# Interface mutations in a minibinder against YxlF

The target was the putative ABC transporter ATP-binding protein YxlF from Bacillota.

Target sequence: MLKISGLSKKFKKKVIIDNVDLELEFGNIYGFIGPNGSGKSVFFKTICGFLKADSGTVVLNDQVIGKDIDFLPDLGVLIEKPGFIENYTQYDNLKYLAQIKNIINDEEIRTALEMVGLELDNNEKVKNFSLGMRQRLAIAQAIMEKQKILILDEPFNGLDKQGVAQIKQLLLELKSPDRLILLTSHIAGDIEELSDYIFEFTAGKIIPVSLQDA

Starting binder sequence: GRREITVPLPVTSSLEAIAYNLARRADAQGVEFEEGETYAFDFNGYVIDLYAESVEDDPEDGTREVIFNAYAYRADDPEPRSEEPNLTIDAIFN

Structure prediction before any mutation:
């Protein structure tokens, strides 16, 4: 369980997150909706440990993030940009990242590329990728090590209708009792089909949204 | 200038997450980020450069905000640093 208690974050006197309490259970997909600038990315960065909260705690399995452990463990993340090495191929970009933990082999890298719908024999440099190809590669890096916590900001951005459907299906297949998936979207329809629970960012608060009212 | 920094290897595979990790760990070791300086981190035959494009203190909050341009390349690359950064991060320290 990921437990968020009294979480607050200000930036230049603007309250971005205001005393948020949230309990997120493994086995679920949680959708987060809100307008651009509502604090979704700041919230995700804060719970990952990338930004320090002004107050409150983020606790994973009795470990306080930023105190007992610096950052969320076992994390596949896409918050803003993945920052690929532009002169490398898709495979070489994933390979260098995989070498940090060294827990997957070359075939598992290729499987991740297939899962996101990228052509395995593509040897183009990432600098020549479309936005949709970059988004697919970003998802591949987030899932290739079978990460148990996925935090994906706008995972459908840059994808056409068929691509959105493919990634939705992938996320449903990745749902499992031991995985926690957090998603944002500014398009509520994309989130409603996937999510077990939906929250809305409003005025620094994170409020549950009923799926039955759809 | 360019300063070489040694920190523990990052625990995650995203370049964005790596850049935040390295900046946080360097700060924890007492590195004072100065605008216009590059902080270089070596691991597994790769280099991450964090160029401090801007440094702003907020005395009311007791925070320091640093905008880093991050560059990643192989240590043995004959033309290592690209013109454009791979990404930019907005790191905030207390």
């Amino acid at each position: 369980m990921l437990k968020i208690s009294g979480l607050s974050k200000k930036f230049k006197k603007k309250v971005i997150i205001d005393n948020v309490d949230l309990e997120l259970e493994f086995g679920n997909i949680y959708g987060f909706i809100g307008p651009n600038g509502s604090g979704k990315s700041v919230f995700f960065k804060t719970i990952c440990g990338f930004l320090k909260a002004d107050s409150g705690t983020v606790v994973l399995n009795d470990q306080v993030i930023g105190k007992d452990i610096d950052f969320l463990p076992d994390l596949g993340v896409l918050i803003e940009k993945p920052g690929f090495i532009e002169n490398y191929t898709q495979y070489d970009n994933l390979k260098y990242l995989a070498q940090i933990k060294n827990i997957i082999n070359d075939e598992e890298i290729r499987t991740a590329l297939e899962m996101v719908g990228l052509e395995l024999d593509n040897n183009e440099k990432v600098k020549n990728f479309s936005l949709g190809m970059r988004q697919r590669l970003a998802i591949a890096q987030a899932i290739m090590e079978k990460q148990k916590i996925l935090i994906l900001d706008e995972p459908f951005n840059g994808l056409d209708k068929q691509g959105v459907a493919q990634i939705k299906q992938l996320l449903l297949e990745l749902k499992s009792p031991d995985r926690l998936i957090l998603l944002t979207s500014h398009i509520a329809g994309d989130i409603e089909e996937l999510s077990d629970y939906i929250f809305e960012f409003t005025a620094g608060k994170i409020i549950p949204v009923s799926l039955q009212d759809a | 200038g360019r300063r070489e920094i040694t920190v523990p290897l990052p625990v995650t595979s995203s370049l964005e997450a790596i850049a935040y990790n390295l900046a946080r760990r360097a700060d924890a070791q007492g590195v004072e980020f100065e605008e216009g300086e590059t902080y270089a981190f070596d691991f597994n035959g790769y280099v991450i450069d964090l160029y401090a494009e801007s440094v702003e203190d907020d005395p009311e909050d007791g925070t320091r905000e640093v905008i880093f341009n991050a560059y990643a390349y192989r240590a043995d690359d004959p033309e290592p640093r690209s013109e454009e950064p791979n990404l930019t991060i907005d790191a905030i320290f207390n």

All structures and binding effects described here were predicted by computation, and none was measured in the laboratory.

## Trial 1: R25->K

Given R25->K, binding was expected to be about the same as for the starting design, which remained the template for further mutations. In the binder's first helix, R25 had only grazed target D70 and F71, whereas lysine formed a salt bridge with D70. Binder E16 no longer sat near the like charge of target E80, but binder R24 lost its packing against target F71, so gains and losses may have cancelled.

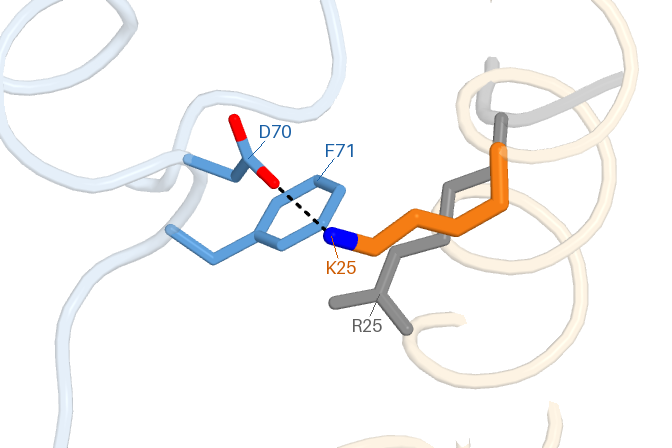
R25->K beside target D70 and F71, with the old side chain in gray, the new one in orange and target residues in blue. The close-ups each come from a single predicted structure, whose polar contacts are dashed; only those that persist from model to model count as bonds in the text.

## Trial 2: Y46->L + E60->K

The predicted outcome of Y46->L + E60->K for engagement of the target was essentially no change, and the template was kept. On the binder's third strand, leucine preserved the tyrosine's contact with target Y96 and also reached target I100, which binder F43 relinquished. Reversing the charge at loop position 60 removed a salt bridge to target K13. Either that bridge mattered little or the leucine made up for it.

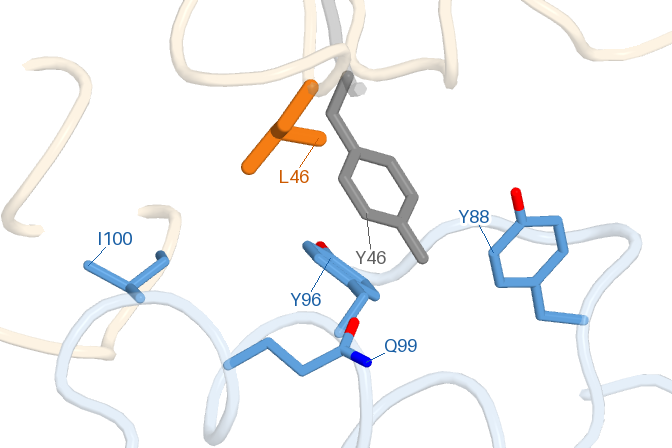
Y46->L with target Y88, Y96, Q99 and I100.

## Trial 3: S13->W

S13->W destabilized the modelled complex relative to the template and was discarded. The binder's loop serine had rested against target L97 and hydrogen-bonded to E145. Tryptophan gave up both interactions, lying instead against target L75 and bonding to its backbone. Although binder V11 gained contact with target K101, the indole was probably too large for the site that serine had occupied.

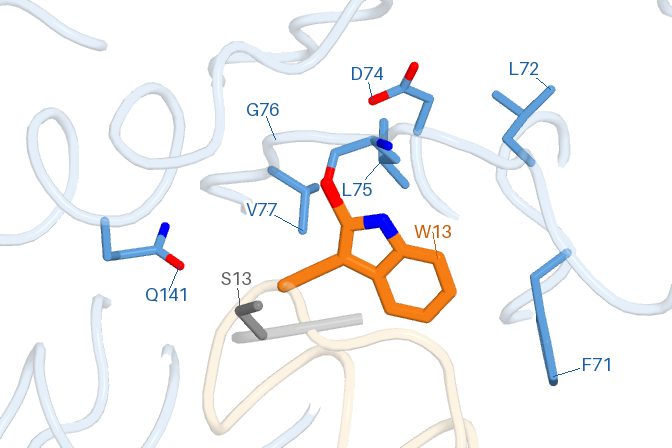
S13->W with target F71, L75, V77 and Q141.

## Trial 4: S14->M + E60->Y

In comparison to the template, the binder carrying S14->M + E60->Y showed a loss of predicted affinity and was dropped. Loop residue S14 had lightly touched target V77, L97 and Q141, while methionine pressed against L75, G76, V77 and Q141. Binder Y60 lay against target K13 without the former salt bridge, and binder N44 lost its hydrogen bond to the target Q99 backbone. Crowding at position 14 was a plausible cause, but neither mutation was tested alone.

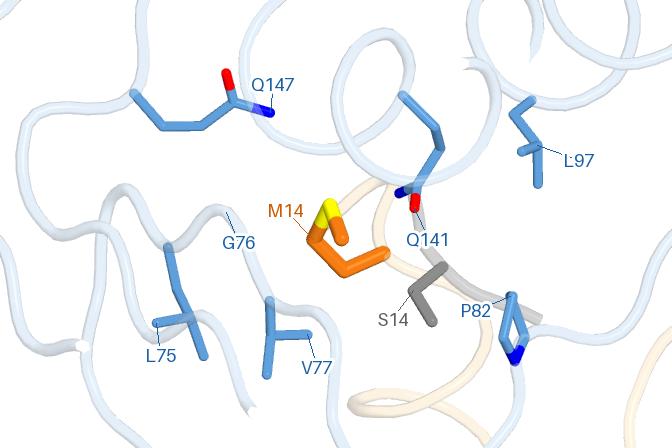
S14->M with target L75, G76, V77 and Q141.

## Trial 5: D61->H

Against the target, the D61->H variant was predicted to perform on par with the template and was not adopted. The binder's loop aspartate had made only glancing contact with target K13, and histidine settled against target K10. Binder Y20 gained a hydrogen bond to target E80, while the losses included the salt bridge from binder E60 to target K13. The interface appeared to have traded contacts of similar worth.

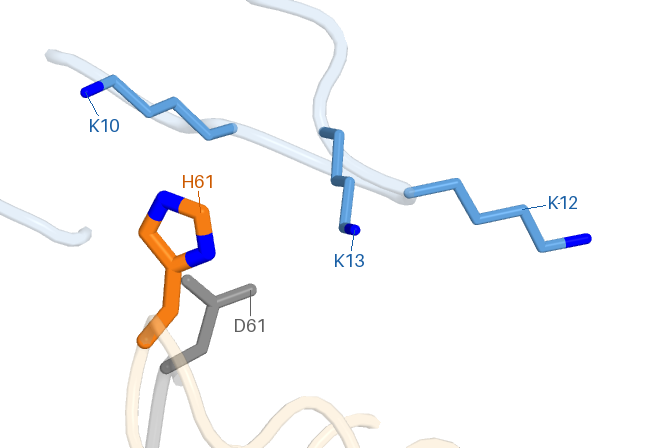
D61->H near target K10, K12 and K13.

## Trial 6: E65->Y + R74->M

Placed in the template, E65->Y + R74->M seemed inconsequential for predicted binding, and neither was retained. Both positions lay on the binder's fourth strand. E65 had skimmed target F11 and K12, whereas tyrosine leaned on both and hydrogen-bonded to the K12 backbone. Methionine largely gave up the contact between binder R74 and target Y88. That loss, along with others at binder I18, R24 and N44, may have offset the new aromatic packing.

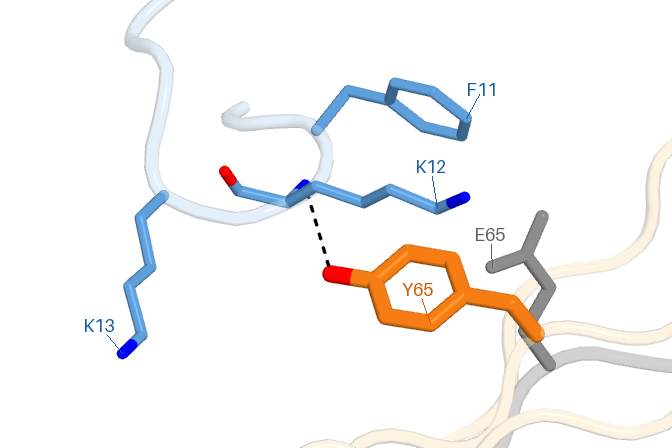
E65->Y beside target F11, K12 and K13.

## Trial 7: S14->L + E16->Y

Given S14->L + E16->Y, binding was expected to be greatly diminished, so the template stood. Binder L14 made firm contact with target V77, which serine had only brushed. In the first helix, Y16 met target F50 and removed the acidic group that had sat near target E80. These apparently benign contacts did not explain so large a loss. As in trial 4, however, a bulkier residue at position 14 accompanied a poorer result.

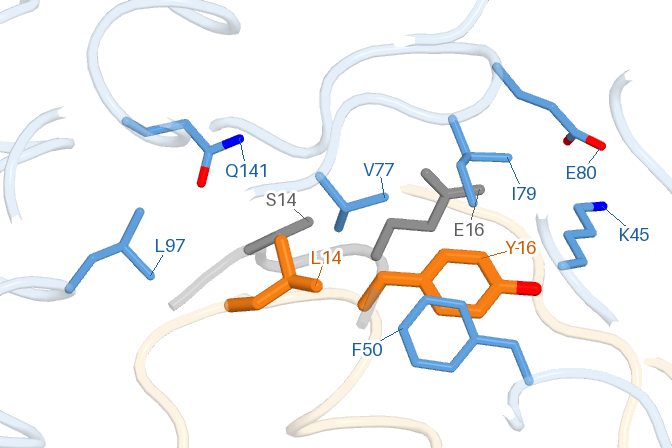
S14->L + E16->Y with target F50, V77, E80, L97 and Q141.

## Trial 8: S13->T

For engagement of the target, the computed outcome of S13->T was no appreciable change, and the template kept its serine. Threonine maintained contact with target L97, added packing against M144 and E145, and hydrogen-bonded to Q147 in place of E145. Set beside the tryptophan result, this suggested that the loop position accommodated a small hydroxyl-bearing residue, with room for an extra methyl group.

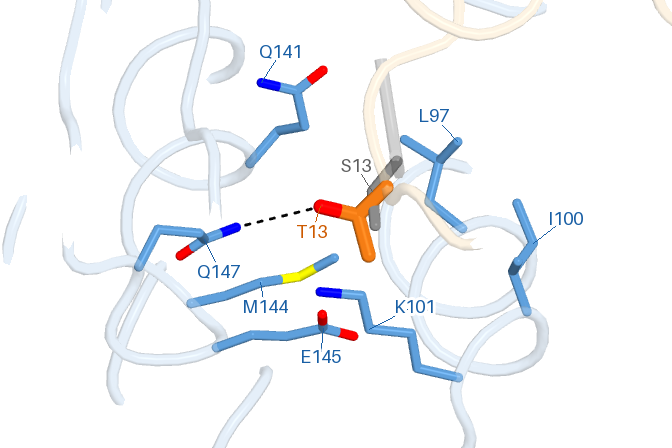
S13->T among target L97, M144, E145 and Q147.

## Trial 9: E16->M + I18->H

E16->M + I18->H left the predicted stability of the complex about unchanged and was not carried forward. Methionine removed the binder's negative charge near target E80 and lay against I79, while histidine took over the isoleucine's contact with target I100. Binder Y20 lost its hydrogen bond to target K45. Any benefit from relieving the charge repulsion was apparently small or masked by the other changes.

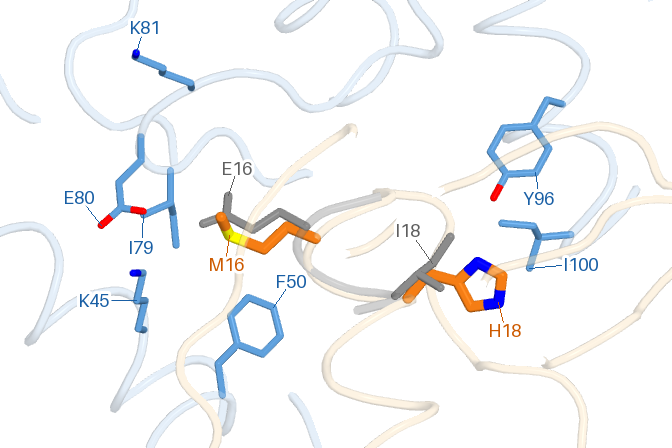
E16->M + I18->H with target K45, I79, E80 and I100.

## Trial 10: T12->M + I18->P

Compared with the template, the binder carrying T12->M + I18->P lost predicted affinity and was set aside. Loop residue T12 had been in marginal contact with target L75 and I100, and methionine reached the rings of target F50 and F71. Proline abolished the packing of binder position 18 against target I100. Lacking a backbone amide hydrogen, it may also have disturbed the first helix, although the pairing left the cause unresolved.

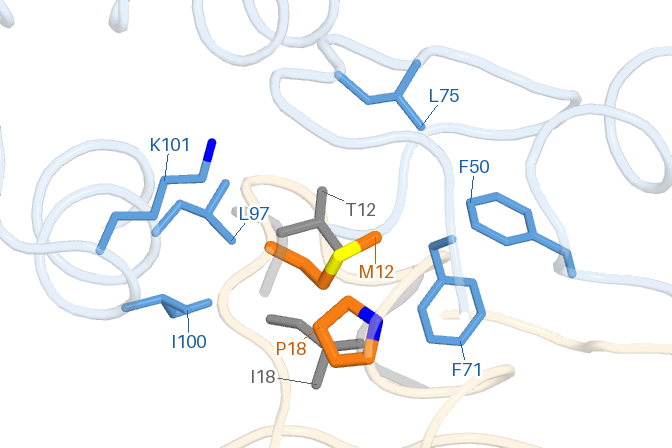
T12->M + I18->P with target F50, F71, L75 and I100.

## Trial 11: P10->M + S14->I

Against the target, the P10->M + S14->I variant was predicted to perform far worse than the template and was rejected. Binder P10 had lightly touched target I100, as S14 had V77, L97 and Q141. The variant could not be placed reliably on the target, so its contacts were unknown. Losing proline may have loosened the loop, and branched isoleucine may have fitted poorly at position 14, in keeping with trials 4 and 7.

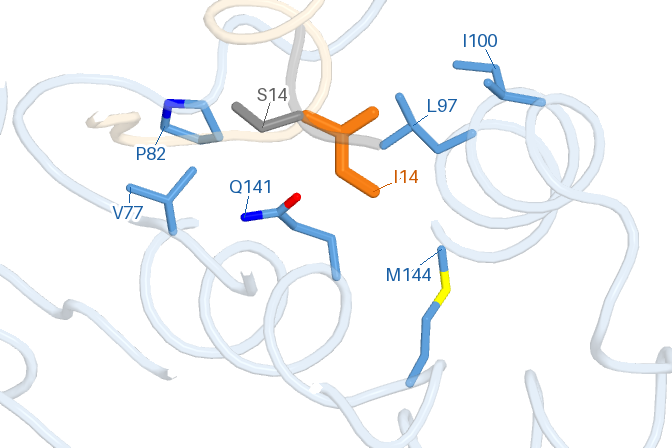
S14->I laid onto the template's pose, near target V77, L97 and Q141.

## Trial 12: R24->W

In the model, R24->W seemed to make little difference to binding, and the template was unchanged. The arginine, in the binder's first helix, had contacted target F71 and hydrogen-bonded to the G49 backbone. Tryptophan kept the F71 contact, added target K52 and bonded to the F50 backbone instead. Both side chains combine a flat surface with a hydrogen-bond donor, which may explain their equivalence here.

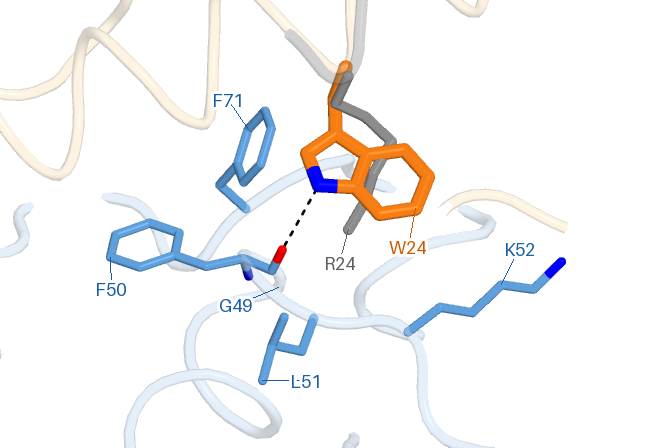
R24->W with target G49, F50, K52 and F71.

## Trial 13: E16->R + Y46->L

Given E16->R + Y46->L, binding was expected to improve, and this variant became the template. Where binder E16 had faced a like charge, arginine formed a salt bridge with target E80 and hydrogen-bonded to the backbone of I79 and K81. At binder position 46, packing shifted from target Y96 to I100, and binder R24 and R25 gained contacts with target F50 and F71, respectively. The charge reversal was the likelier contributor, since Y46->L had been part of a neutral pair in trial 2, but no variant isolated it.

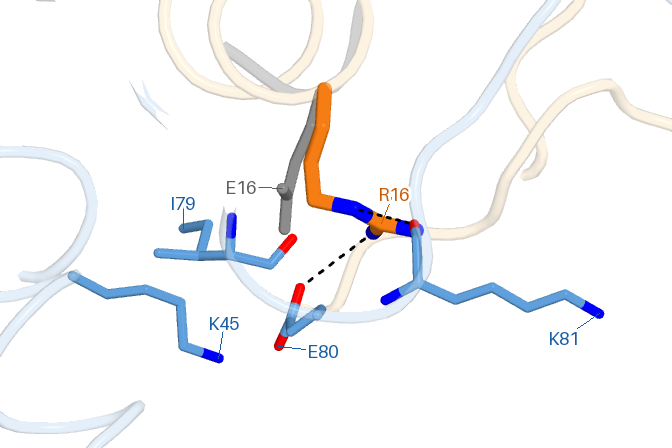
E16->R with target K45, I79, E80 and K81.

## Trial 14: F43->E

The predicted outcome of F43->E for engagement of the target was no real change from the new template, which was kept. On the binder's second strand, F43 now only skirted target I100, and glutamate made no lasting contact. Elsewhere, the binder V47 backbone gained a hydrogen bond to target Y96, while binder S13 lost its bond to target E145. Position 43 appeared peripheral in this template.

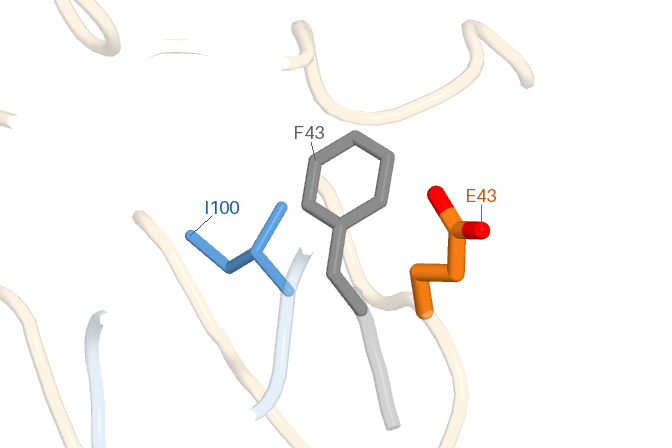
F43->E near target I100.

## Trial 15: P10->W + N21->M

P10->W + N21->M left the modelled complex about as stable as the template's and was not retained. Tryptophan lost the loop proline's contact with target I100, and binder V11 lost its interactions with target F71 and K101. In the helix, M21 spanned target F50 and F71, where asparagine had engaged F71. Better coverage of this aromatic patch may have balanced the losses in the loop.

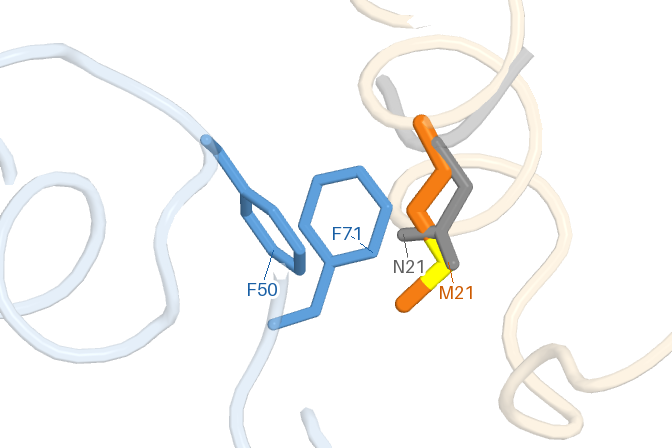
N21->M beside target F50 and F71.

## Trial 16: N86->D

In comparison to the template, the binder carrying N86->D showed a gain in predicted affinity and replaced it. On the fifth strand, asparagine had contacted target F84 and bonded to its backbone. Aspartate instead lay along target I85 and E86 and hydrogen-bonded to the E86 backbone. A carboxylate is a strong acceptor for a backbone amide, which may explain its fit beside an acidic residue. Binder S13 and S14 also gained hydrogen bonds to target Q141 and V77, respectively, so some of the benefit may have been indirect.

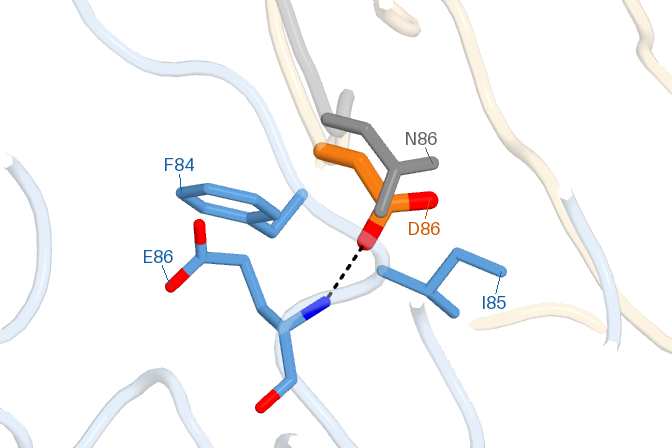
N86->D with target F84, I85 and E86.

## Trial 17: A72->T

Against the target, the A72->T variant was predicted to perform worse than the template and was discarded. Both side chains, on the binder's fourth strand, touched target I85. With threonine, however, binder D86 lost its own contact with I85, and the binder S13 backbone lost its bond to target Q141. The larger, branched residue may have nudged the two surfaces out of register.

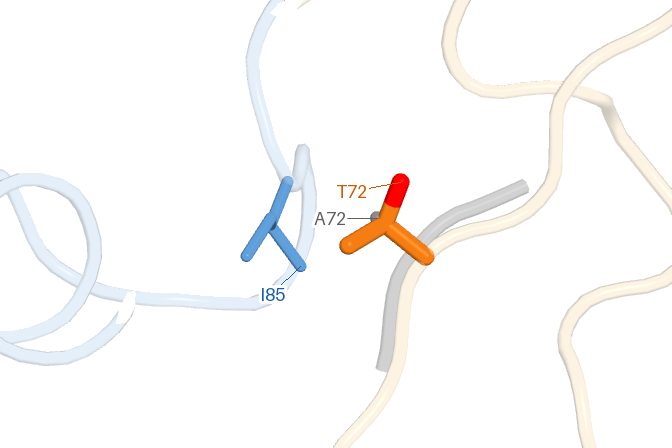
A72->T beside target I85.

## Final design

The best design carried E16->R + Y46->L + N86->D and was predicted to bind far better than the start, with a confidently modelled interface.

Final binder sequence: GRREITVPLPVTSSLRAIAYNLARRADAQGVEFEEGETYAFDFNGLVIDLYAESVEDDPEDGTREVIFNAYAYRADDPEPRSEEPDLTIDAIFN

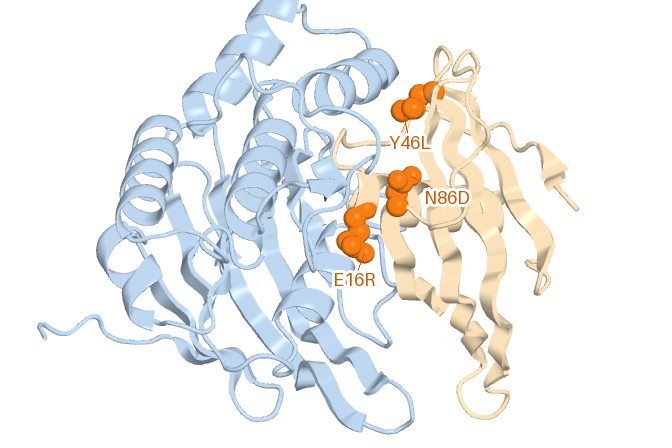
The whole final complex, with the target in pale blue, the binder in pale orange and the side chains that differ from the start as orange spheres.

## What the predictions favor against YxlF

The predictions favored polar groups matched to the target stretch from I79 to E86. The best design placed arginine at binder position 16, opposite target E80, and aspartate at position 86, along the E86 backbone. In the loop before the helix, small hydroxyl-bearing residues at binder positions 13 and 14 supplied hydrogen bonds to target V77, Q141 and E145.

Packing carried much of the remaining interface. Binder A17, Y20, N21, R24 and R25 covered target F50 and F71, with Y20 also bonding to target K45 and E80. Binder L15 met target F84 and L97, binder L46 covered target Y96 and I100, and the small binder A72 fitted against target I85. Positions 24, 25, 43 and 61 each tolerated the one substitution tried.

The predictions argued against a bulky aromatic at binder position 13 and threonine at 72. On the weaker evidence of paired mutations, they also disfavored large hydrophobic residues at 14 and proline at 18. New contacts alone were a poor guide, because they often came with losses elsewhere on the interface.